Researcher: The target is the bacterial ribonuclease VapC.

Target sequence: MDIFFDTTVLVAASEQSHPHHTQARRALLRVAAGQDKGFMSLHSSAEVYAALTRLPVQPRIHPVEAAHIVTDNILPYFEIVSLGKEDYLEALNTMRSGGWIGAKIYDALLLCCAARCAVERIYTFNLGDFRQLASAGLEEKICAP

Starting binder: QGHAFLFYTEDSVEPFRRRYEEISAITGDHEEVLRHMRRLLSGARNYVGDPKLVKRFEEAFAEMEAQ

Here is the predicted structure of the unmutated complex.
């Protein structure tokens, strides 16, 4: 199956103590095994690093380890999709039309990216925000893994 | 055959030893390094199915503790 992964699923798959780890890890392993074709925004690689190094776990995930998670466990297995100027313009238009604020802009950007991928599913744990931001045709693809 | 989530394509502790060296190079407190390595060892115990490989991870960690 062709599947777009948002940042939340990639983070959950990467930290054993995460509440959604088991489901997210299973989805990541299917991509790594070639059973599903995974898509991700290149921007998510930076977001995953930032989130992993700030997770409230003891000890914190070391920067060396967070970088290896992204470069060794994620990036080699995914079809990488870059964000362009047009994605930002569309995301900003969505945000101002809905009156949305803050970090929701990043969800809007990932949805613009996912919309260009012709994927069958969009995996996220941020279901409410993604469904709120998505067009009707995209909304039905949004689920947790 | 896919990679296990914990970075090996073969029966080897070498990625685990390499992480110790990399973390040690930028982390001056050896007890802090060992805390990170113990966390990685815990992950190996949970995800590696081969008990002989897990034992090799445990032996490598014991060597790190002895430093």
């Amino acid at each position: 199956m062709d599947i777009f992964f948002d940042t939340t699923v990639l983070v959950a798959a990467s930290e054993q103590s995460h509440p959604h780890h088991t489901q997210a890890r299973r989805a990541l392993l299917r991509v790594a095994a070639g059973q599903d074709k995974g898509f991700m925004s290149l921007h998510s690689s930076a977001e995953v690093y930032a989130a992993l190094t700030r997770l409230p776990v003891q000890p914190r995930i070391h920067p060396v380890e967070a970088a290896h998670i992204v470069t060794d466990n994620i990036l080699p297995y995914f079809e990488i999709v870059s964000l362009g100027k047009e994605d930002y313009l569309e995301a900003l238009n969505t945000m101002r039309s809905g009156g949305w604020i803050g970090a929701k802009i990043y969800d809007a950007l990932l949805l613009c990216c996912a919309a260009r991928c012709a994927v069958e599913r969009i995996y996220t744990f941020n279901l409410g925000d993604f469904r709120q931001l998505a067009s009707a045709g995209l909304e039905e693809k949004i689920c947790a893994p | 055959q896919g990679h296990a989530f914990l970075f090996y394509t073969e029966d080897s502790v070498e990625p685990f030893r390499r992480r110790y060296e990399e973390i040690s190079a930028i982390t001056g407190d050896h007890e802090e390094v060992l805390r990170h390595m113990r966390r990685l060892l815990s992950g190996a115990r949970n995800y590696v199915g081969d008990p002989k490989l897990v034992k090799r991870f445990e032996e490598a960690f014991a060597e790190m503790e002895a430093q």

Modeller: All structures and binding effects here are predictions, and none has been measured.

Researcher: What does the binder mutation pair E22→T/N46→L do?

Modeller: It is predicted to be strongly deleterious, so the start remains the reference. In helix 1, E22 lies against target V64 and hydrogen-bonds to H68; in helix 2, N46 hydrogen-bonds to target Q16. Threonine may fall short and leucine's side chain cannot hydrogen-bond, but the variant has no reliable placement to confirm this.

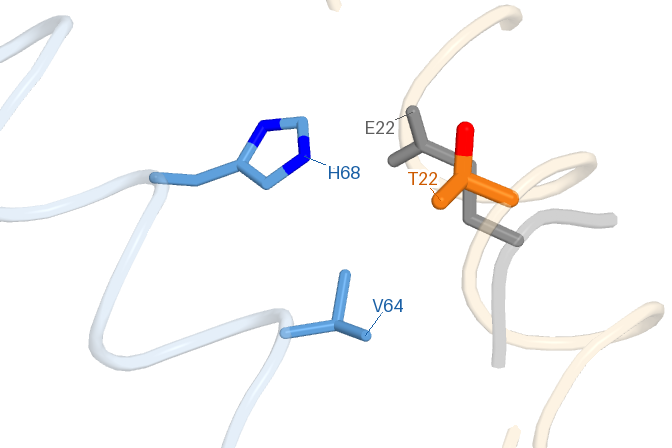
E22→T beside V64 and H68, with the old side chain gray, the new orange and target residues blue. The close-ups each come from a single predicted structure, whose polar contacts are dashed; a bond that most other predictions lack is treated as absent in the text.

Researcher: And F5→Y/Y47→Q?

Modeller: By the model, binding is less likely. Loop residue F5 bonds to target N73 through its backbone, which tyrosine shares. In helix 2, Y47 rests on target Q16, H21 and R25 and hydrogen-bonds to H21. Glutamine might fit there differently, though its position is uncertain.

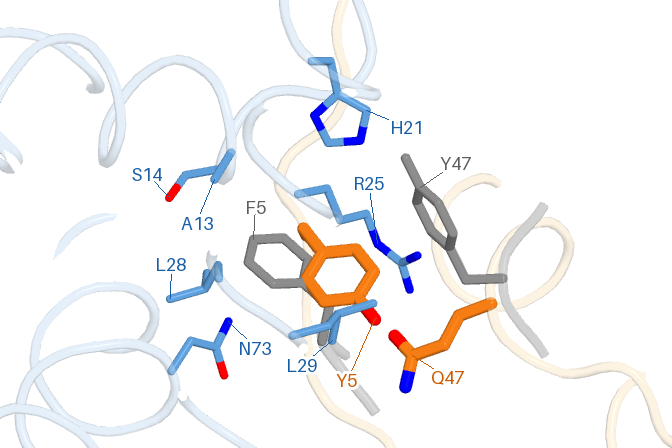
F5→Y/Y47→Q overlaid on the reference pose, near target H21, R25 and N73.

Researcher: How does I26→Q/N46→L fare?

Modeller: The pair is predicted to be deleterious. I26, in helix 1, covers target H62 and V64, a patch that may suit polar glutamine poorly. N46 again gives up its amide, so either could be responsible.

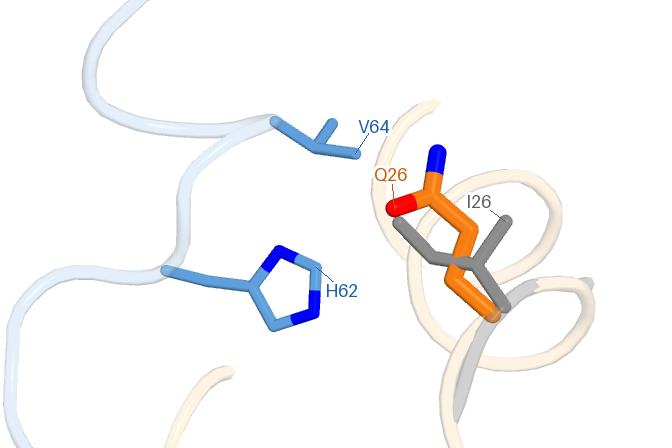
I26→Q with target H62 and V64.

Researcher: What about F7→V/R19→Q?

Modeller: This step is predicted to be neutral and is not kept. Loop residue F7 only grazes target N73, and valine makes no lasting contact. In helix 1, glutamine still leans on target H68 but loses R19's hydrogen bond to it and its salt bridges to E65 and D72. The binder shifts, and new contacts from its L6 to target L29 and A32 may compensate.

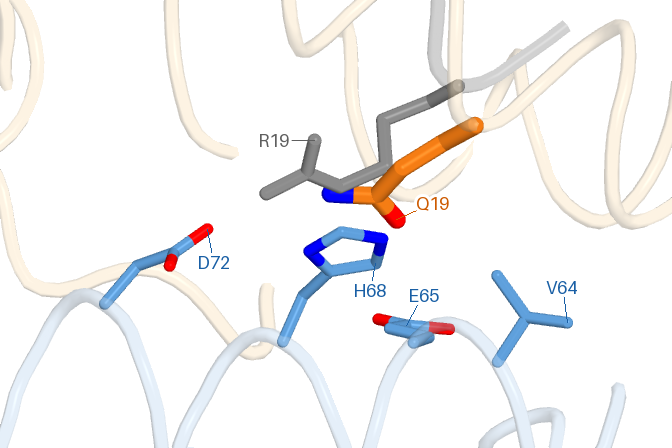
R19→Q among target E65, H68 and D72.

Researcher: Next, E22→D/R39→I?

Modeller: The model makes this variant less likely to bind, and cannot place it dependably. Aspartate keeps E22's charge with less reach toward target H68. In helix 2, R39 lies on target P59 and forms a salt bridge with E15, which isoleucine cannot.

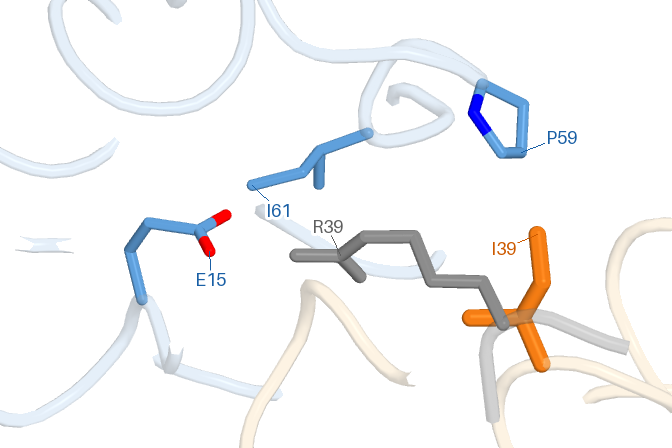
R39→I near target E15 and P59.

Researcher: What happens with I23→P/R35→K/Y47→T?

Modeller: Binding becomes much less likely, by the model. I23 sits against target H62 and V64, and proline could distort helix 1 there. R35, in helix 2, merely brushes target P59, while threonine probably cannot span Y47's site. Their separate effects are unknown.

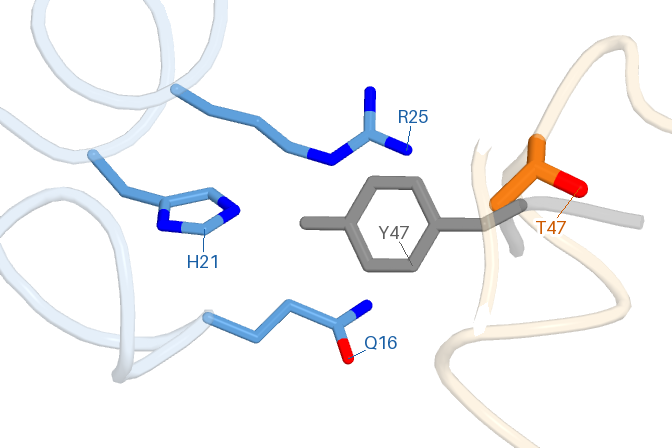
Y47→T superimposed on the reference pose, by target Q16, H21 and R25.

Researcher: And F5→L/F7→H/E22→M?

Modeller: Together they are predicted to be deleterious. Methionine cannot readily reproduce E22's hydrogen bond to target H68. The two phenylalanines offer only a backbone bond and a glancing contact with target N73, which says little about their replacements.

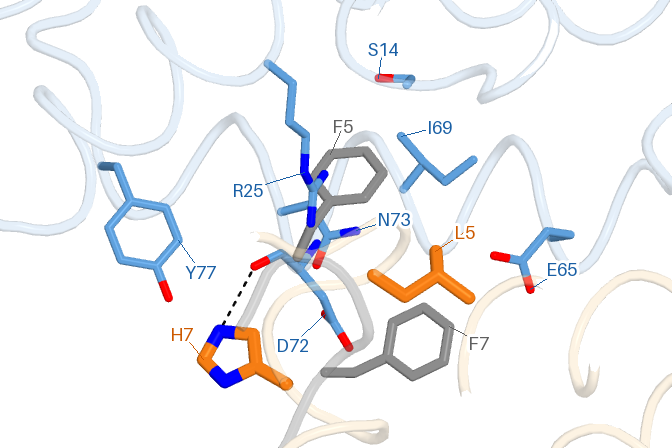
F5→L/F7→H near target R25, N73 and Y77.

Researcher: How about T27→H/R39→L?

Modeller: The predicted effect is strongly deleterious, with no trustworthy bound arrangement. T27, in the loop after helix 1, hydrogen-bonds to target H62, and histidine may be too bulky there. Leucine also removes the charge that pairs with target E15.

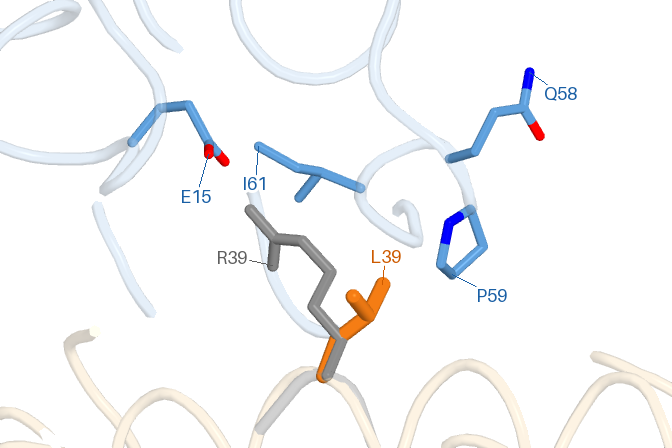
R39→L laid over the reference pose, near target E15 and P59.

Researcher: What of F5→L/E22→G?

Modeller: This variant is less likely to bind, by the model. Leucine could keep F5's backbone bond to target N73. Glycine, however, has no side chain for target V64 and H68, and may loosen helix 1.

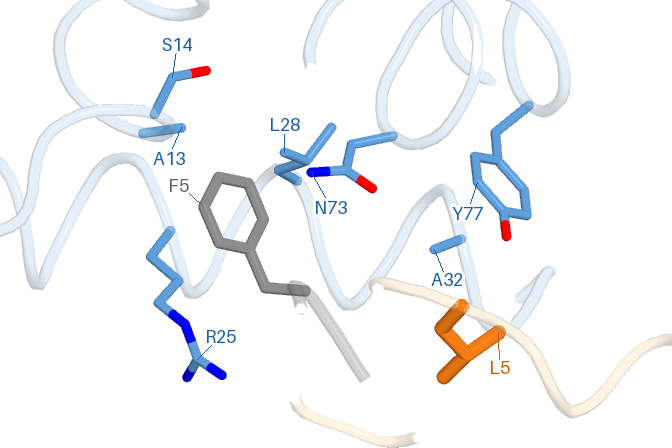
F5→L overlaid on the reference pose, near target R25, N73 and Y77.

Researcher: And I26→V/Y47→E?

Modeller: The combination is predicted to be deleterious. Valine offers target H62 and V64 one carbon fewer. Glutamate gives up Y47's ring but could attract target R25. With the pose unresolved, neither mutation can be singled out.

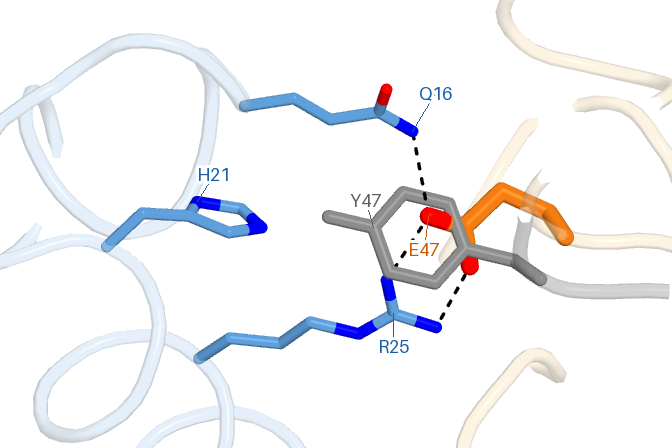
Y47→E with target Q16, H21 and R25.

Researcher: What does I23→L/H36→D do?

Modeller: It makes binding far less likely, by the model. Leucine changes the shape presented to target H62 and V64. In helix 2, H36 nestles against target P59 and H62 and hydrogen-bonds to R60's backbone; aspartate probably replaces neither role well.

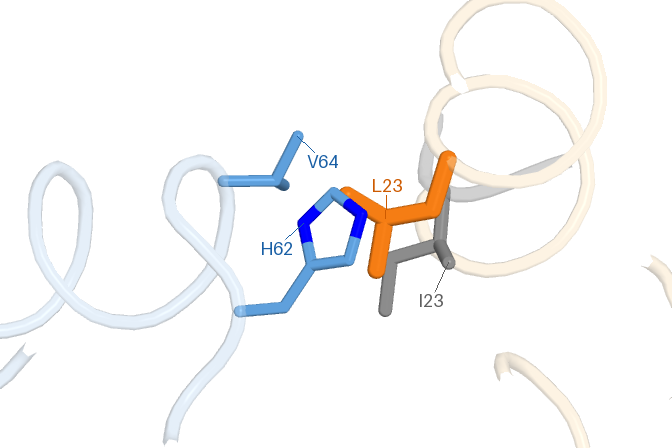
I23→L superimposed on the reference pose, by target H62 and V64.

Researcher: Next, E22→N/R35→G?

Modeller: These are predicted to be strongly deleterious. Asparagine may not reach target H68 as E22 does. R35 contributes little contact, but glycine could destabilize helix 2. Both explanations are tentative without a settled pose.

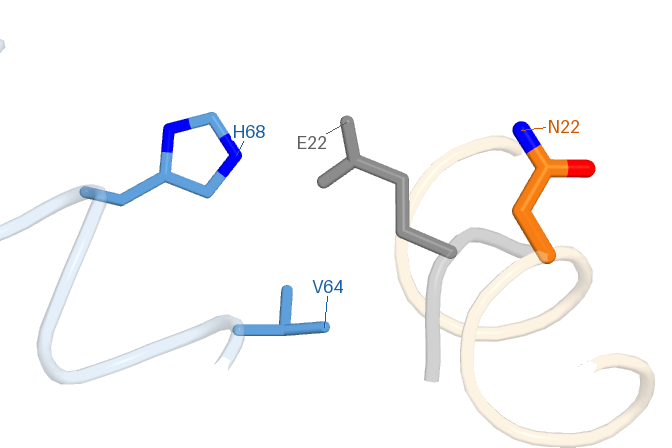
E22→N laid over the reference pose, by target V64 and H68.

Researcher: How does F5→Y/Y47→F compare?

Modeller: The model finds it less likely to bind. Position 47 keeps its ring but loses the hydroxyl that can bond to target H21. F5→Y adds a hydroxyl, as in step 2, and could itself be the cost.

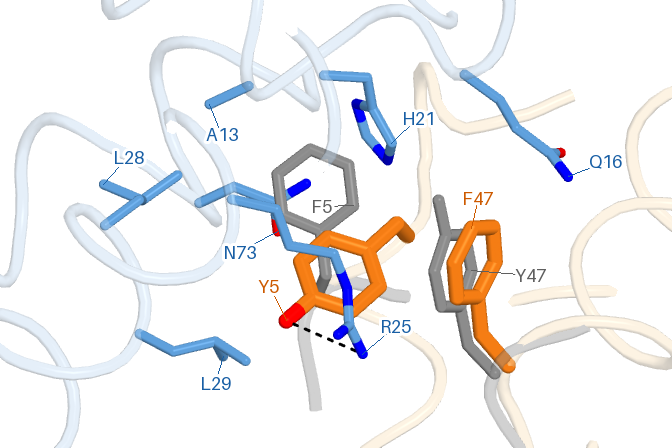
F5→Y/Y47→F near target H21, R25 and N73.

Researcher: And E22→S/L40→H?

Modeller: This step is predicted to be deleterious. Serine is probably too short for E22's contacts with target V64 and H68. L40, in helix 2, rests against target E65, where a polar ring may fit less well.

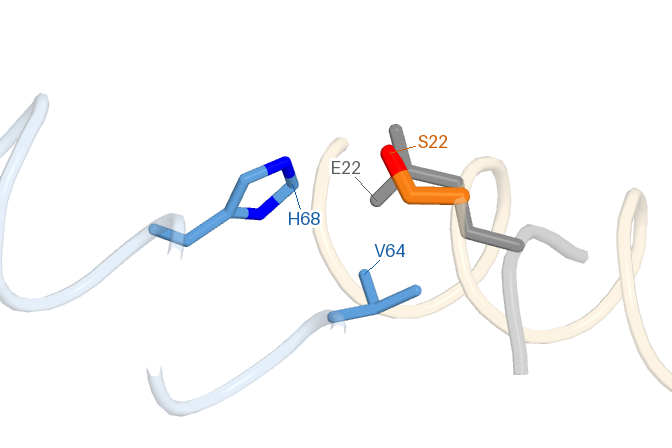
E22→S with target V64 and H68.

Researcher: What about P15→K/R19→K?

Modeller: The pair is predicted to be beneficial and becomes the reference. Binder position 15 makes no persistent contact before or after, though removing proline may steady helix 1. K19 lies along target E65 and H68 and keeps the E65 salt bridge, without arginine's bonds to D72 and H68. Binder E22 loses its packing on H68, while L6 gains target L28, L29 and Y77. Credit cannot be divided.

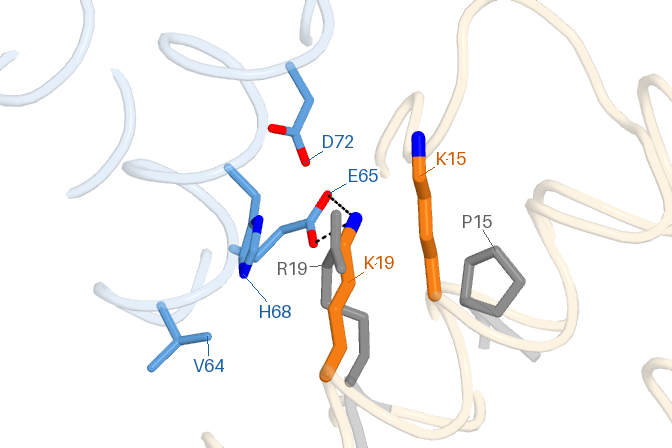
P15→K/R19→K with target E65, H68 and D72.

Researcher: From there, A4→S/L40→I/Y47→E?

Modeller: Binding is more likely, by the model, and all three carry forward. Loop residue S4 keeps the backbone bond to target N73 and adds a hydrogen bond to E65, which I40 touches as leucine did. E47 trades tyrosine's packing and hydrogen bond for a salt bridge with target R25. Step 10 also contains Y47→E, so its companions or background evidently matter.

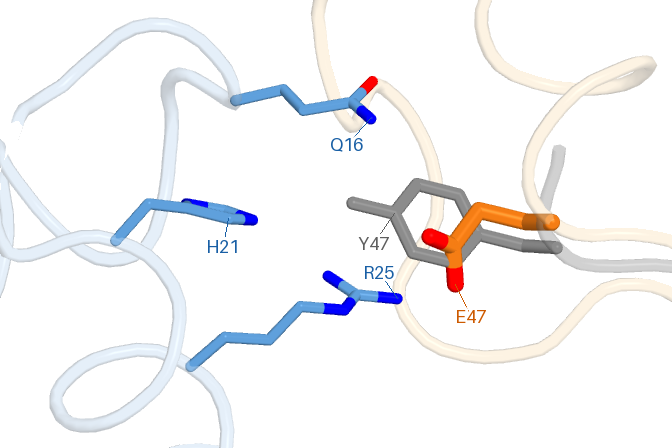
Y47→E beside target Q16, H21 and R25.

Researcher: And H3→T/L6→V?

Modeller: It is predicted to be strongly beneficial, giving a new reference. H3 sits against target Q16, H21 and R25, whereas T3 settles on I61, E65 and I69, hydrogen-bonding to E65 in place of binder S4. V6 leaves target L28 and L29 but retains R25, N73 and Y77. Binder G2 and S4 gain backbone bonds to the backbones of target Q16 and S14, suggesting that smaller side chains let this loop lie closer.

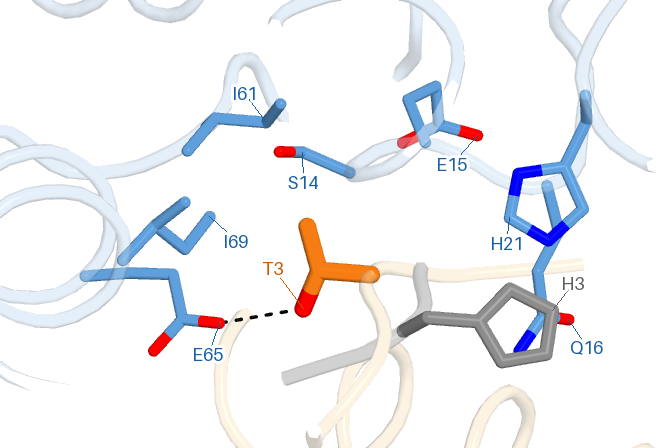
H3→T among target I61, E65 and I69.

Researcher: What does Q1→M/G43→R do?

Modeller: The model makes binding much less likely, so both are dropped. Methionine loses Q1's hold on target S17. In helix 2, G43 bonds through its backbone to target Q16; arginine touches Q16 and bonds to H21, but brings positive charge near R25. The binder shifts and loses G2's and T3's hydrogen bonds noted above, perhaps through crowding and repulsion.

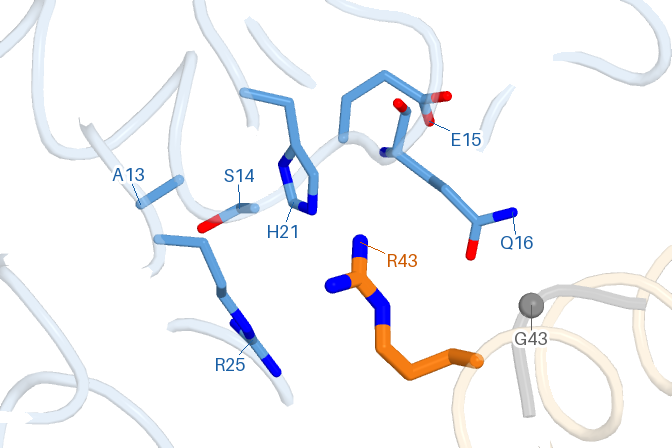
G43→R near target Q16, H21 and R25.

Researcher: Which design is best overall?

Modeller: The step 17 design, carrying H3→T/A4→S/L6→V/P15→K/R19→K/L40→I/Y47→E, is predicted to be far more likely to bind than the start, with a confidently modelled interface.

Its sequence: QGTSFVFYTEDSVEKFRRKYEEISAITGDHEEVLRHMRRILSGARNEVGDPKLVKRFEEAFAEMEAQ

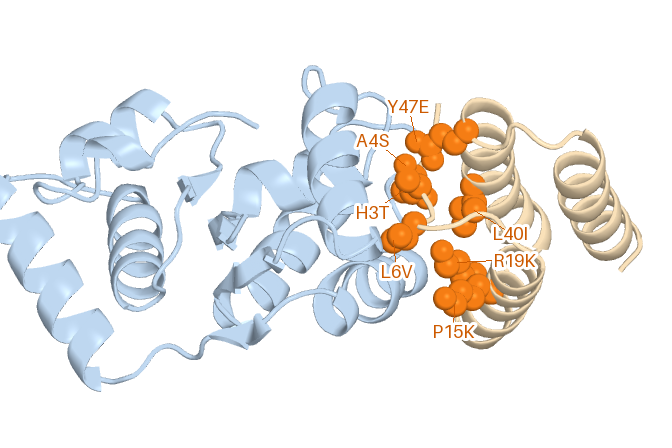
The final complex, with target pale blue, binder pale orange and mutated side chains as orange spheres.

Researcher: What does this target want from a binder?

Modeller: The predictions favor a close-lying N-terminal loop with Q1, small residues at 2 to 4, and valine at 6, its backbone bonding to target S14, Q16, R25 and N73. On helix 1 they favor lysine at 19 for target E65, glutamate at 22 for H68, and isoleucines at 23 and 26 over H62 and V64, followed by T27 bonding to H62. On helix 2 they favor H36 against target P59, R39 opposite E15, aliphatic I40 on E65, G43 and N46 beside Q16, and acidic E47 facing R25.

They disfavor proline or glycine substitutions within the helices, replacing E22 or R39, and bulky positive side chains near target R25. Since every step combines mutations, these preferences for individual positions remain inferences.